The target was the bacterial SIGNAL peptide protein.

Target sequence: MRLIKIFVRLLLVSFSLNSFGEFKAEPTDIVGFWLSENKKGVVEIYPKGDAFEGKIVWVKDIYEGKADVKFDIHNPDKSKRKQPLIGLVNLKNFKFDGREWSGGTIYDPQKGKTYKAFMRLSKKDTMKLRGFIGISLFGRTEVWSRQKSATPDSYEKN

Starting nanobody, numbered sequentially along the chain: QVQLQESGGGLVQAGGSLRLSCAASGSTFSSNIYGWYRQAPGKQRELLASITSSGITDYADSVKDRFTISRDNAKNTVYLQINSLKPEDTAVYYCNSLEMPTDKPDKEYWGQGTQVTVSS

Predicted structure:
């Protein structure tokens, strides 16, 4: 009797620890507005077919009046250098695999470079994004934060 | 802490094949992302293949037709099948593990490497 109750308690504790031990993401948890680590841009992530995409929806220099518009001037395709940054699809082809959104790419318009990448939520409002430079070991993990709207929460007046 | 041990390297004739193994111990294997890298003398270390926790793979363009990454969660082991080997594939091959904890900085772990030498 008592040994069986102890066994059941140990099993329940095991399940409870797994439930408390890590954030369990759902595919659509990535959807929404995300402020980049450097705070210069907000990306809106949305579903696209069986994948997820993201577009730039806010640029700090535009919001602060330092520019009326910003263009993709470092794009390696010279014919695309006149495209505005606002509305630019810079995240492509991310698919949820039960733990991370992977198989996709991020385009950095400041450098004019595209990186293979994946994203993992550490919390509902916190994303880790890891990009890889193709021939280089050195990848970086960026931490992006969820926002309530395209305008960062720190700029919203209450 | 994660420890990684590569094996399966050695001397092989051009056109041959090897299967590299990376045995992981210490931390939870199934949640980490794994990669295979190589470094030839005088060159930068390069990423060859990666595999996510759920088994999604990606490859460098230079090897995608010849190399296959896989993982066996029951054995805590990652593999790299390397086919149609060329003298240019001569390098030390490294296993890498990426741990992304919820509330801590990410950690990368490296094995000691295994030598692959391809003779012509």
């Amino acid at each position: 009797m008592r040994l069986i109750k102890i066994f059941v308690r140990l099993l329940l504790v095991s399940f409870s620890l797994n439930s408390f031990g890590e954030f369990k993401a759902e595919p659509t948890d990535i959807v929404g507005f995300w402020l980049s680590e450097n705070k210069k841009g907000v990306v809106e992530i949305y579903p696209k077919g069986d994948a997820f995409e993201g577009k730039i929806v806010w640029v700090k220099d535009i919001y602060e009046g330092k520019a009326d518009v910003k263009f993709d001037i470092h794009n390696p395709d010279k014919s695309k250098r006149k495209q505005p940054l606002i509305g630019l699809v810079n995240l492509k082809n991310f698919k949820f695999d039960g733990r991370e959104w992977s198989g996709g790419t991020i385009y950095d318009p400041q450098k004019g470079k595209t990186y293979k990448a994946f994203m993992r939520l550490s919390k509902k409002d916190t994303m880790k994004l890891r990009g890889f430079i193709g021939i280089s070991l050195f990848g970086r993990t960026e931490v992006w934060s969820r926002q309530k709207s395209a305008t960062p929460d720190s700029y919203e007046k209450n | 802490q994660v420890q990684l041990q590569e094996s399966g390297g050695g001397l092989v004739q051009a056109g041959g094949s090897l299967r590299l193994s990376c045995a992981a111990s210490g931390s939870t294997f199934s949640s980490n992302i794994y990669g295979w890298y190589r470094q030839a003398p005088g060159k930068q270390r390069e990423l060859l293949a990666s595999i996510t926790s759920s088994g999604i793979t990606d490859y460098a363009d230079s090897v995608k037709d010849r190399f296959t990454i896989s993982r066996d969660n029951a054995k805590n082991t990652v593999y790299l099948q390397i086919n149609s080997l060329k003298p240019e594939d001569t390098a030390v091959y490294y296993c890498n593990s990426l741990e992304m904890p919820t509330d801590k900085p990410d950690k990368e772990y490296w094995g000691q490497g295994t030598q692959v030498t391809v003779s012509s």

All structures and binding outcomes here were computed, and none has experimental support.

## Design 1: S31D/I56T/P101L/K104E

Predicted binding after S31D/I56T/P101L/K104E remained comparable to that of the starting nanobody, which stayed the reference. In CDR1, Asp31 kept the backbone hydrogen bond to target Arg120 and added a salt bridge to target Arg99, while CDR2's Thr56 lost isoleucine's faint contacts. CDR3 positions 101 and 104 still bonded to target Lys128 through the backbone, which different side chains can leave intact.

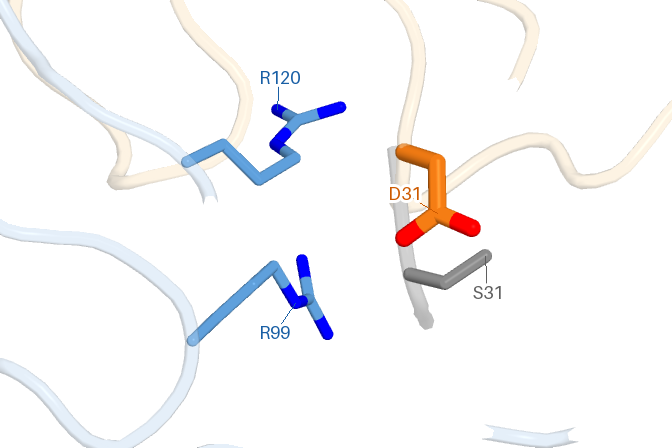
S31D beside target Arg99 and Arg120, with the old side chain gray, the new one orange and target residues blue. Here and below, any dashes link polar atoms that lie close in one sampled model; the text follows the consensus of the predictions, so the two can differ.

## Design 2: S31Y/D106Q

With S31Y/D106Q, the binder was predicted to bind less tightly, and no reliable pose emerged. CDR3's Asp106 had formed a salt bridge with target Lys128 and a hydrogen bond with target Thr141. Losing that charge may have hurt, as may the bulky tyrosine in CDR1.

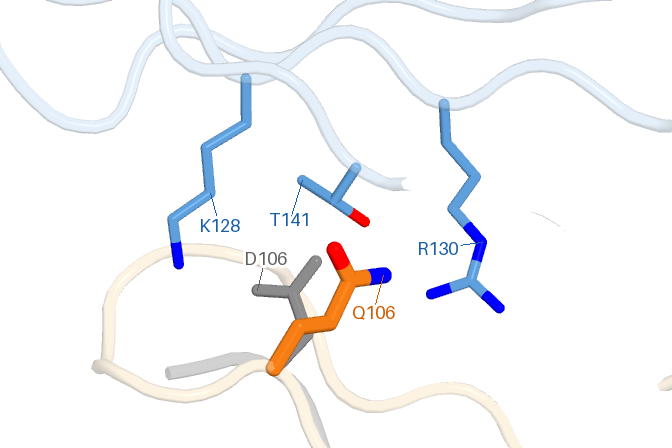
D106Q laid onto the reference pose, with target Lys128, Arg130 and Thr141.

## Design 3: M100A/P105E

Predicted binding after M100A/P105E was tentatively reduced, with the binder's placement uncertain. In CDR3, Met100 had packed against target Phe118 and Lys128, whereas Pro105 had no stable contact. Alanine was probably too short to replace that packing, although the pair was not separated.

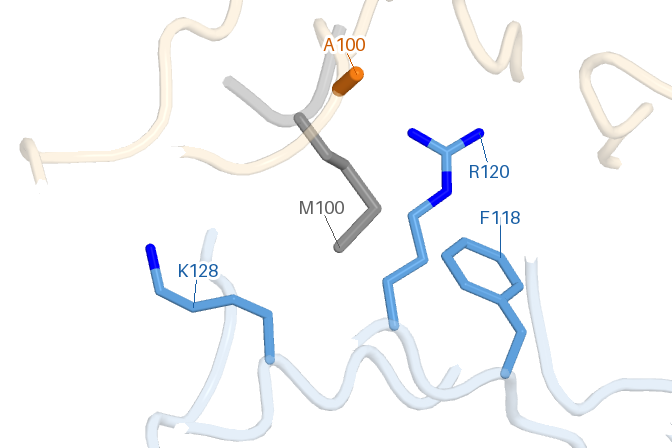
M100A with target Phe118, Arg120 and Lys128.

## Design 4: L98E/K104Y

With L98E/K104Y, the binder was expected to grip the target worse, and its pose was unresolved. CDR3's Leu98 had rested against target Phe118 and Arg130, where a charged glutamate may have been costly to bury. Binder Lys104 had bonded only through its backbone.

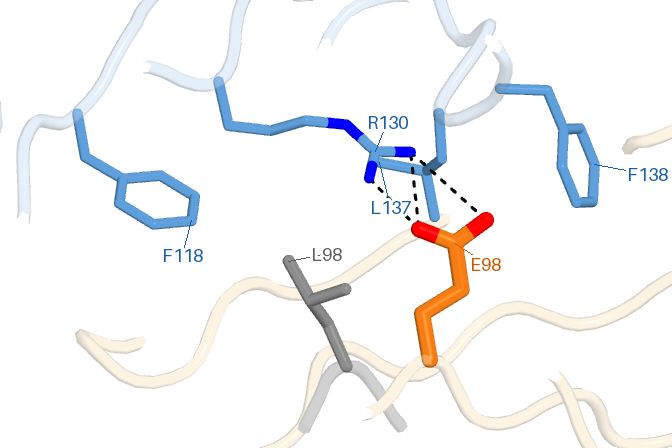
L98E with target Phe118, Arg130, Leu137 and Phe138.

## Design 5: I33V/E108F

Predicted binding deteriorated after I33V/E108F, leaving no trustworthy pose. Valine shortened the CDR1 side chain that had packed against target Phe118, and phenylalanine removed the charge behind a CDR3 salt bridge to target Arg130. Either could have mattered.

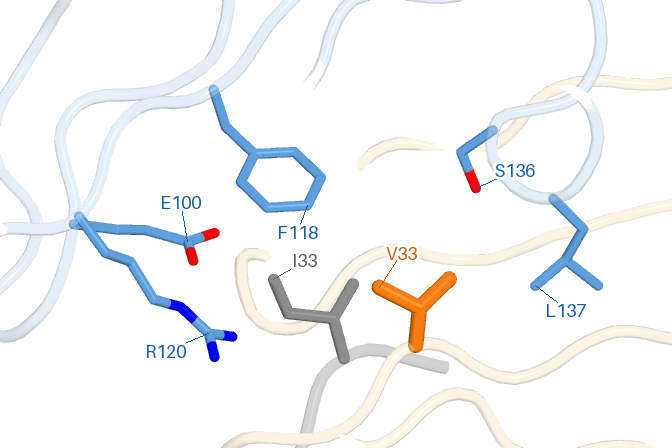
I33V with target Glu100, Phe118, Arg120, Ser136 and Leu137.

## Design 6: D58R/P101S

With D58R/P101S, the modelled binder appeared to bind less tightly and could not be placed reliably. CDR2's Asp58 had paired with target Lys116, so arginine plausibly turned attraction into repulsion. Binder Pro101 had offered only a backbone hydrogen bond.

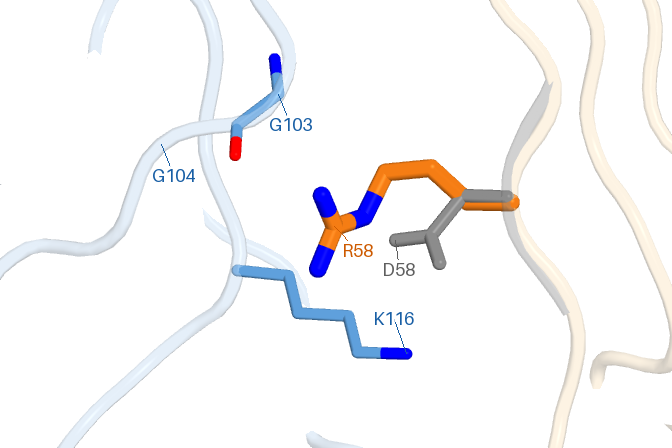
D58R laid onto the reference pose, with target Gly103, Gly104 and Lys116.

## Design 7: S54H/L98K

Predicted binding after S54H/L98K was tentatively lower, without a dependable pose. CDR2's Ser54 had hydrogen-bonded to target Asp97, perhaps leaving little room for histidine. In CDR3, lysine put a positive charge where leucine had packed against target Arg130.

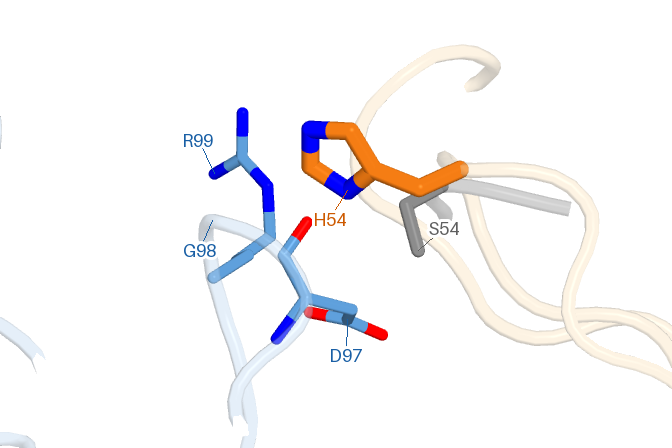
S54H laid onto the reference pose, with target Asp97, Gly98 and Arg99.

## Design 8: Y59F/P101L

With Y59F/P101L, the binder was predicted to grip the target better, and it became the reference. CDR2's Phe59 lost tyrosine's backbone bond to target Lys116 and only grazed target Ile135. Binder Leu101 kept the backbone bond to target Lys128, and binder Asp106 gained a salt bridge to target Arg130. That bridge may have helped, but neither substitution could be credited alone.

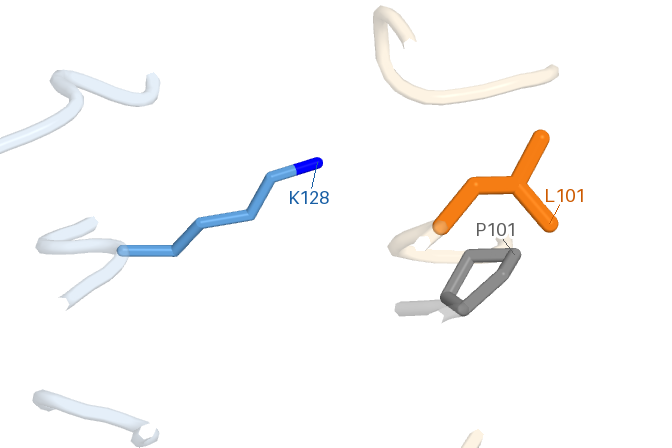
P101L with target Lys128.

## Design 9: S50G/S54N

Predicted binding deteriorated after S50G/S54N, and no convincing pose was found. In the new reference's CDR2, Ser50 had hydrogen-bonded to target Ser136 and packed against target Leu137, while Ser54 had bonded to target Glu100 and Ser102. Glycine may have given up useful packing, and asparagine may have been too large.

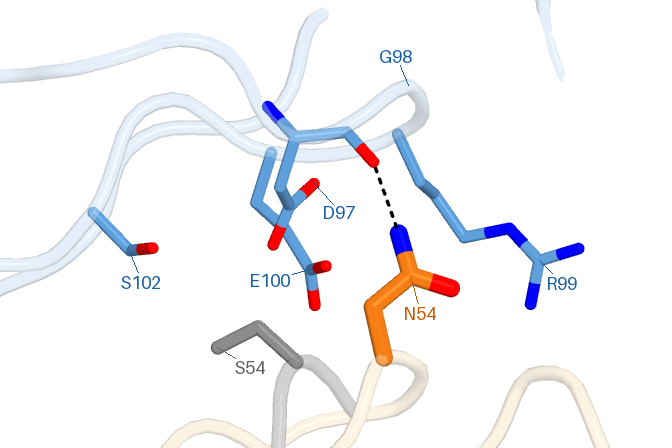
S54N with target Asp97, Gly98, Arg99, Glu100 and Ser102.

## Design 10: S31D/S50A/I56N/E108Q

With S31D/S50A/I56N/E108Q, the binder was predicted to bind much more tightly, and all these substitutions entered the reference. Binder Ala50 kept the packing on target Leu137 without serine's hydrogen bonds, and binder Asn56 bonded to target Ser102, which isoleucine had only brushed. Binder Asp31 retained its backbone bond to target Arg120, and position 108 had no stable contact before or after.

In CDR3, Met100 gained packing on target Arg130 and Thr141 and a backbone bond to target Lys128, while residues 101 to 103 lost contacts. The gain may have come from better polar matching in CDR2 and a resettled CDR3.

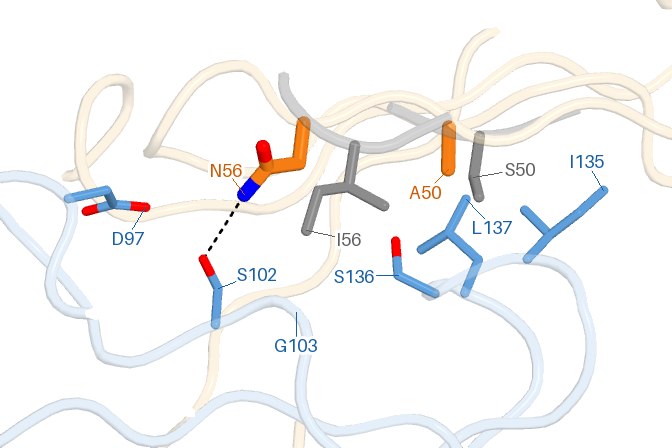
S50A and I56N with target Asp97, Ser102, Gly103, Ile135, Ser136 and Leu137.

## Design 11: S30A/D31E

Predicted binding after S30A/D31E was tentatively unchanged, so the reference stood. In CDR1, Ala30 preserved serine's backbone bond to target Arg99. Glu31 lost the backbone bond to target Arg120 and only skimmed these arginines, suggesting that the bond was dispensable.

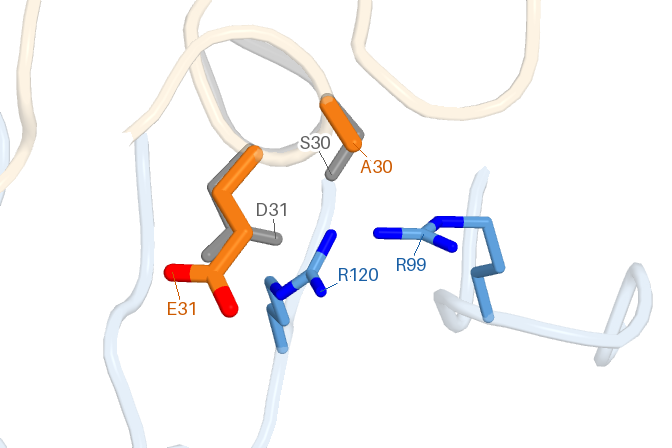
D31E and S30A with target Arg99 and Arg120.

## Design 12: G35F/A50W

With G35F/A50W, the binder was expected to grip the target far worse. Binder Gly35 and Ala50 had both sat by target Leu137. In a different pose, Phe35 packed against target Phe132 and Trp50 against target Lys116, suggesting that the rings had not fitted the original arrangement.

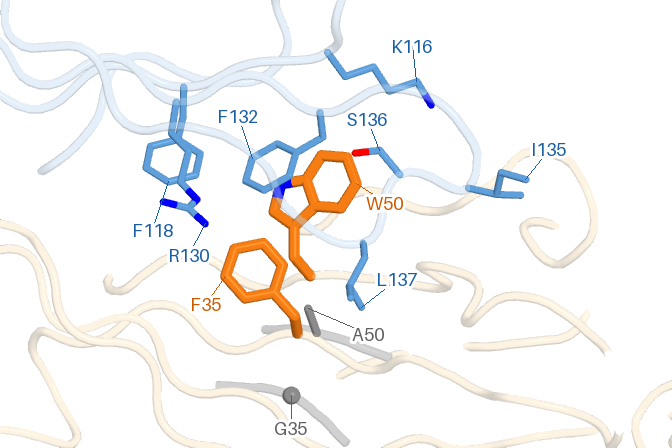
A50W and G35F with target Lys116, Phe118, Arg130, Phe132, Ile135, Ser136 and Leu137.

## Design 13: T52I/L98I

Predicted binding deteriorated sharply after T52I/L98I. CDR2's Ile52 packed against target Phe118 as threonine had, while CDR3's Ile98 kept target Leu137 but lost target Arg130. Binder Ile33 and Ser54 gained contacts, so the contacts hardly explained so large a drop.

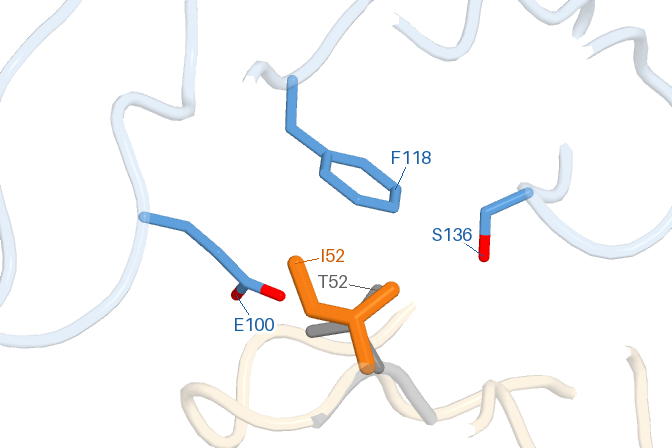
T52I with target Glu100, Phe118 and Ser136.

## Design 14: S30A/D58N

With S30A/D58N, the modelled binder appeared to bind less tightly. Binder Ala30 again kept its backbone bond. Binder Asn58 hydrogen-bonded to the backbone of target Ser136 but lost aspartate's salt bridge to target Lys116. Since S30A had been tolerated in design 11, the missing charge was the likelier cause.

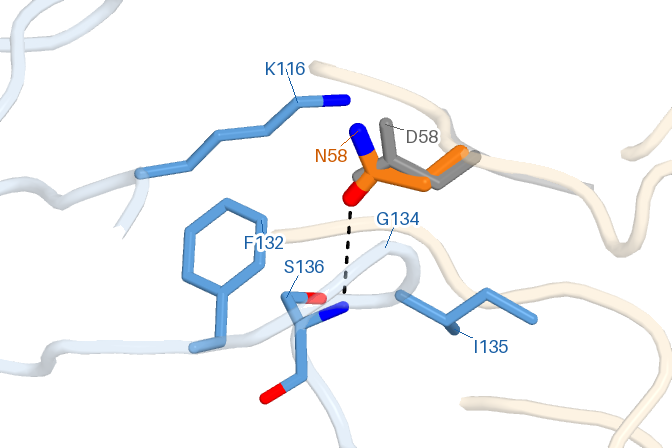
D58N with target Lys116, Phe132, Gly134, Ile135 and Ser136.

## Design 15: Y34F/S53R/D58Y/F59Y

Predicted binding after Y34F/S53R/D58Y/F59Y appeared greatly reduced, and the pose shifted. Binder Arg53 traded serine's hydrogen bonds to target Glu100 and Arg120 for a salt bridge to target Asp97. Binder Tyr58 packed against target Lys116 without a salt bridge, and positions 34 and 59 lost their faint contacts. Binder Ile33 and framework Leu47 both left target Leu137, a hydrophobic loss that new contacts apparently did not offset.

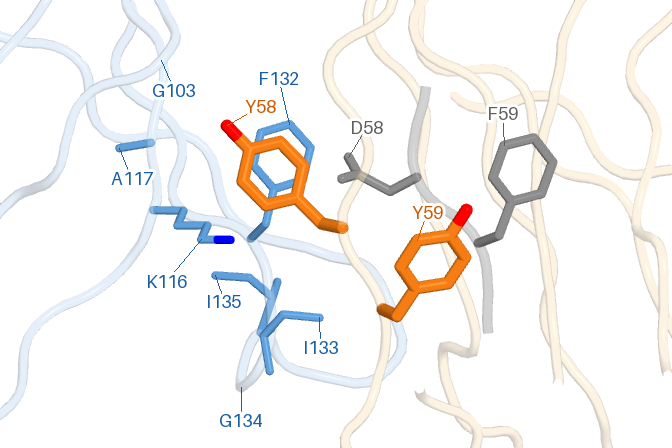
D58Y and F59Y with target Gly103, Lys116, Ala117, Phe132, Ile133, Gly134 and Ile135.

## Design 16: D31W/A50W/S54K/T102F

With D31W/A50W/S54K/T102F, the binder was predicted to grip far worse and had no credible pose. Each substitution added bulk at a contact: the binder's Asp31 had met target Arg120, Ala50 target Leu137, Ser54 target Asp97 and Glu100, and Thr102 target Lys128. Crowding was plausible, particularly as A50W also featured in design 12.

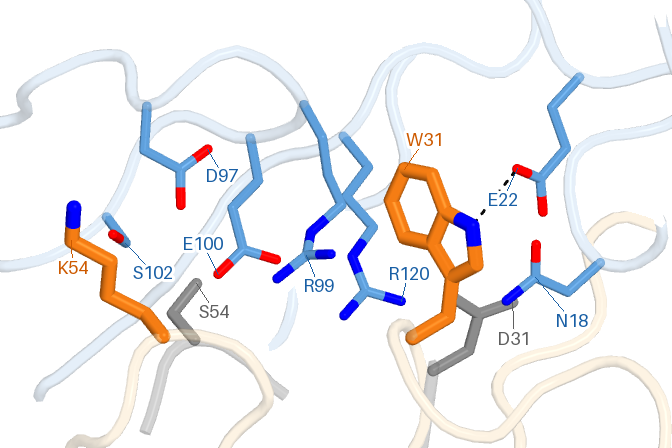
S54K and D31W with target Asn18, Glu22, Asp97, Arg99, Glu100, Ser102 and Arg120.

## Design 17: E99D/T102S

Predicted binding improved after E99D/T102S, and both were carried into the reference. CDR3 position 99 had no stable contact either way, while Ser102 replaced threonine's packing on target Lys128 with a backbone hydrogen bond. In CDR2, Thr52 and Asn56 gained hydrogen bonds to target Glu100. The smaller CDR3 side chains may have let the binder settle more favorably.

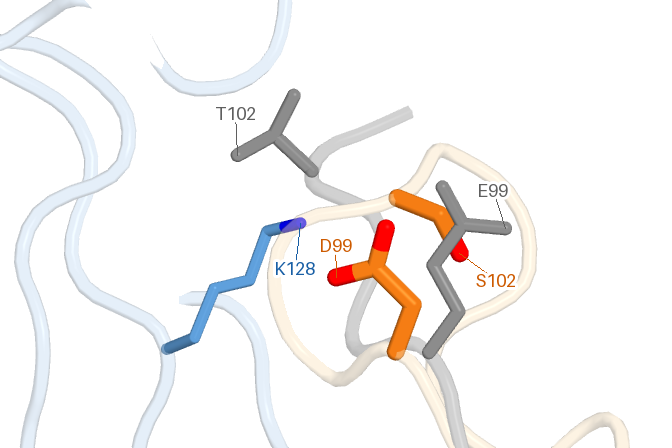
T102S and E99D with target Lys128, the old binder laid onto the new pose.

## Design 18: A50P/P105R

With A50P/P105R, the binder was predicted to bind far less tightly. Binder Pro50 kept target Leu137 and added target Ile135, but proline can distort a strand. Binder Arg105 exchanged packing on target Thr141 for a salt bridge to target Glu37, close to the like-charged target Arg140. Binder Asp31 also approached target Glu22, so repulsion may have contributed.

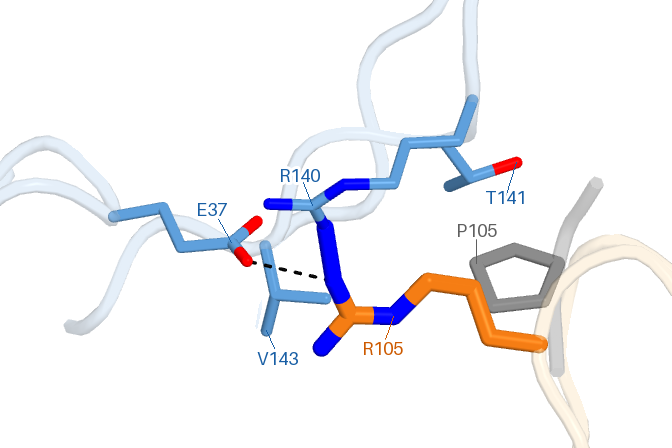
P105R with target Glu37, Arg140, Thr141 and Val143.

## Final design and target preferences

Design 17 was the best overall, carrying S31D/S50A/I56N/Y59F/E99D/P101L/T102S/E108Q. Its interface was confidently modelled, and its predicted binding was far better than the starting nanobody's.

Final sequence: QVQLQESGGGLVQAGGSLRLSCAASGSTFSDNIYGWYRQAPGKQRELLAAITSSGNTDFADSVKDRFTISRDNAKNTVYLQINSLKPEDTAVYYCNSLDMLSDKPDKQYWGQGTQVTVSS

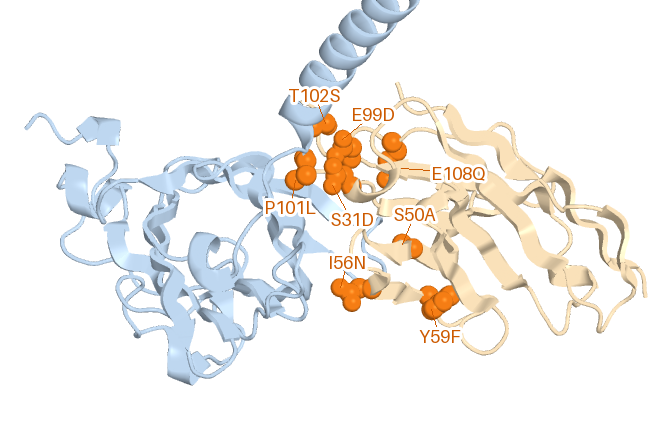
The final complex, with the target pale blue, the binder pale orange and side chains differing from the start as orange spheres.

The predictions favored hydrophobic side chains at binder Ile33, Leu47, Leu98 and Met100, covering the target surface around Phe118 and Leu137, with a small alanine at position 50. They favored compact polar residues at binder positions 52, 53, 54 and 56, hydrogen-bonding to target Asp97, Glu100 and Ser102. Acidic residues suited the target's basic ones: binder Asp31 paired with Arg99 and Arg120, Asp58 with Lys116, and Asp106 with Arg130. Binder residues 100 to 102 held target Lys128 through their backbone.

The predictions disfavored designs with bulk at binder positions 35, 50, 53 or 54, glycine or proline at 50, a replaced Leu98, a shortened Met100, lost charge at 58 or 106, or arginine beside target Arg140. Because substitutions always came in groups, these preferences for single positions remained inferences.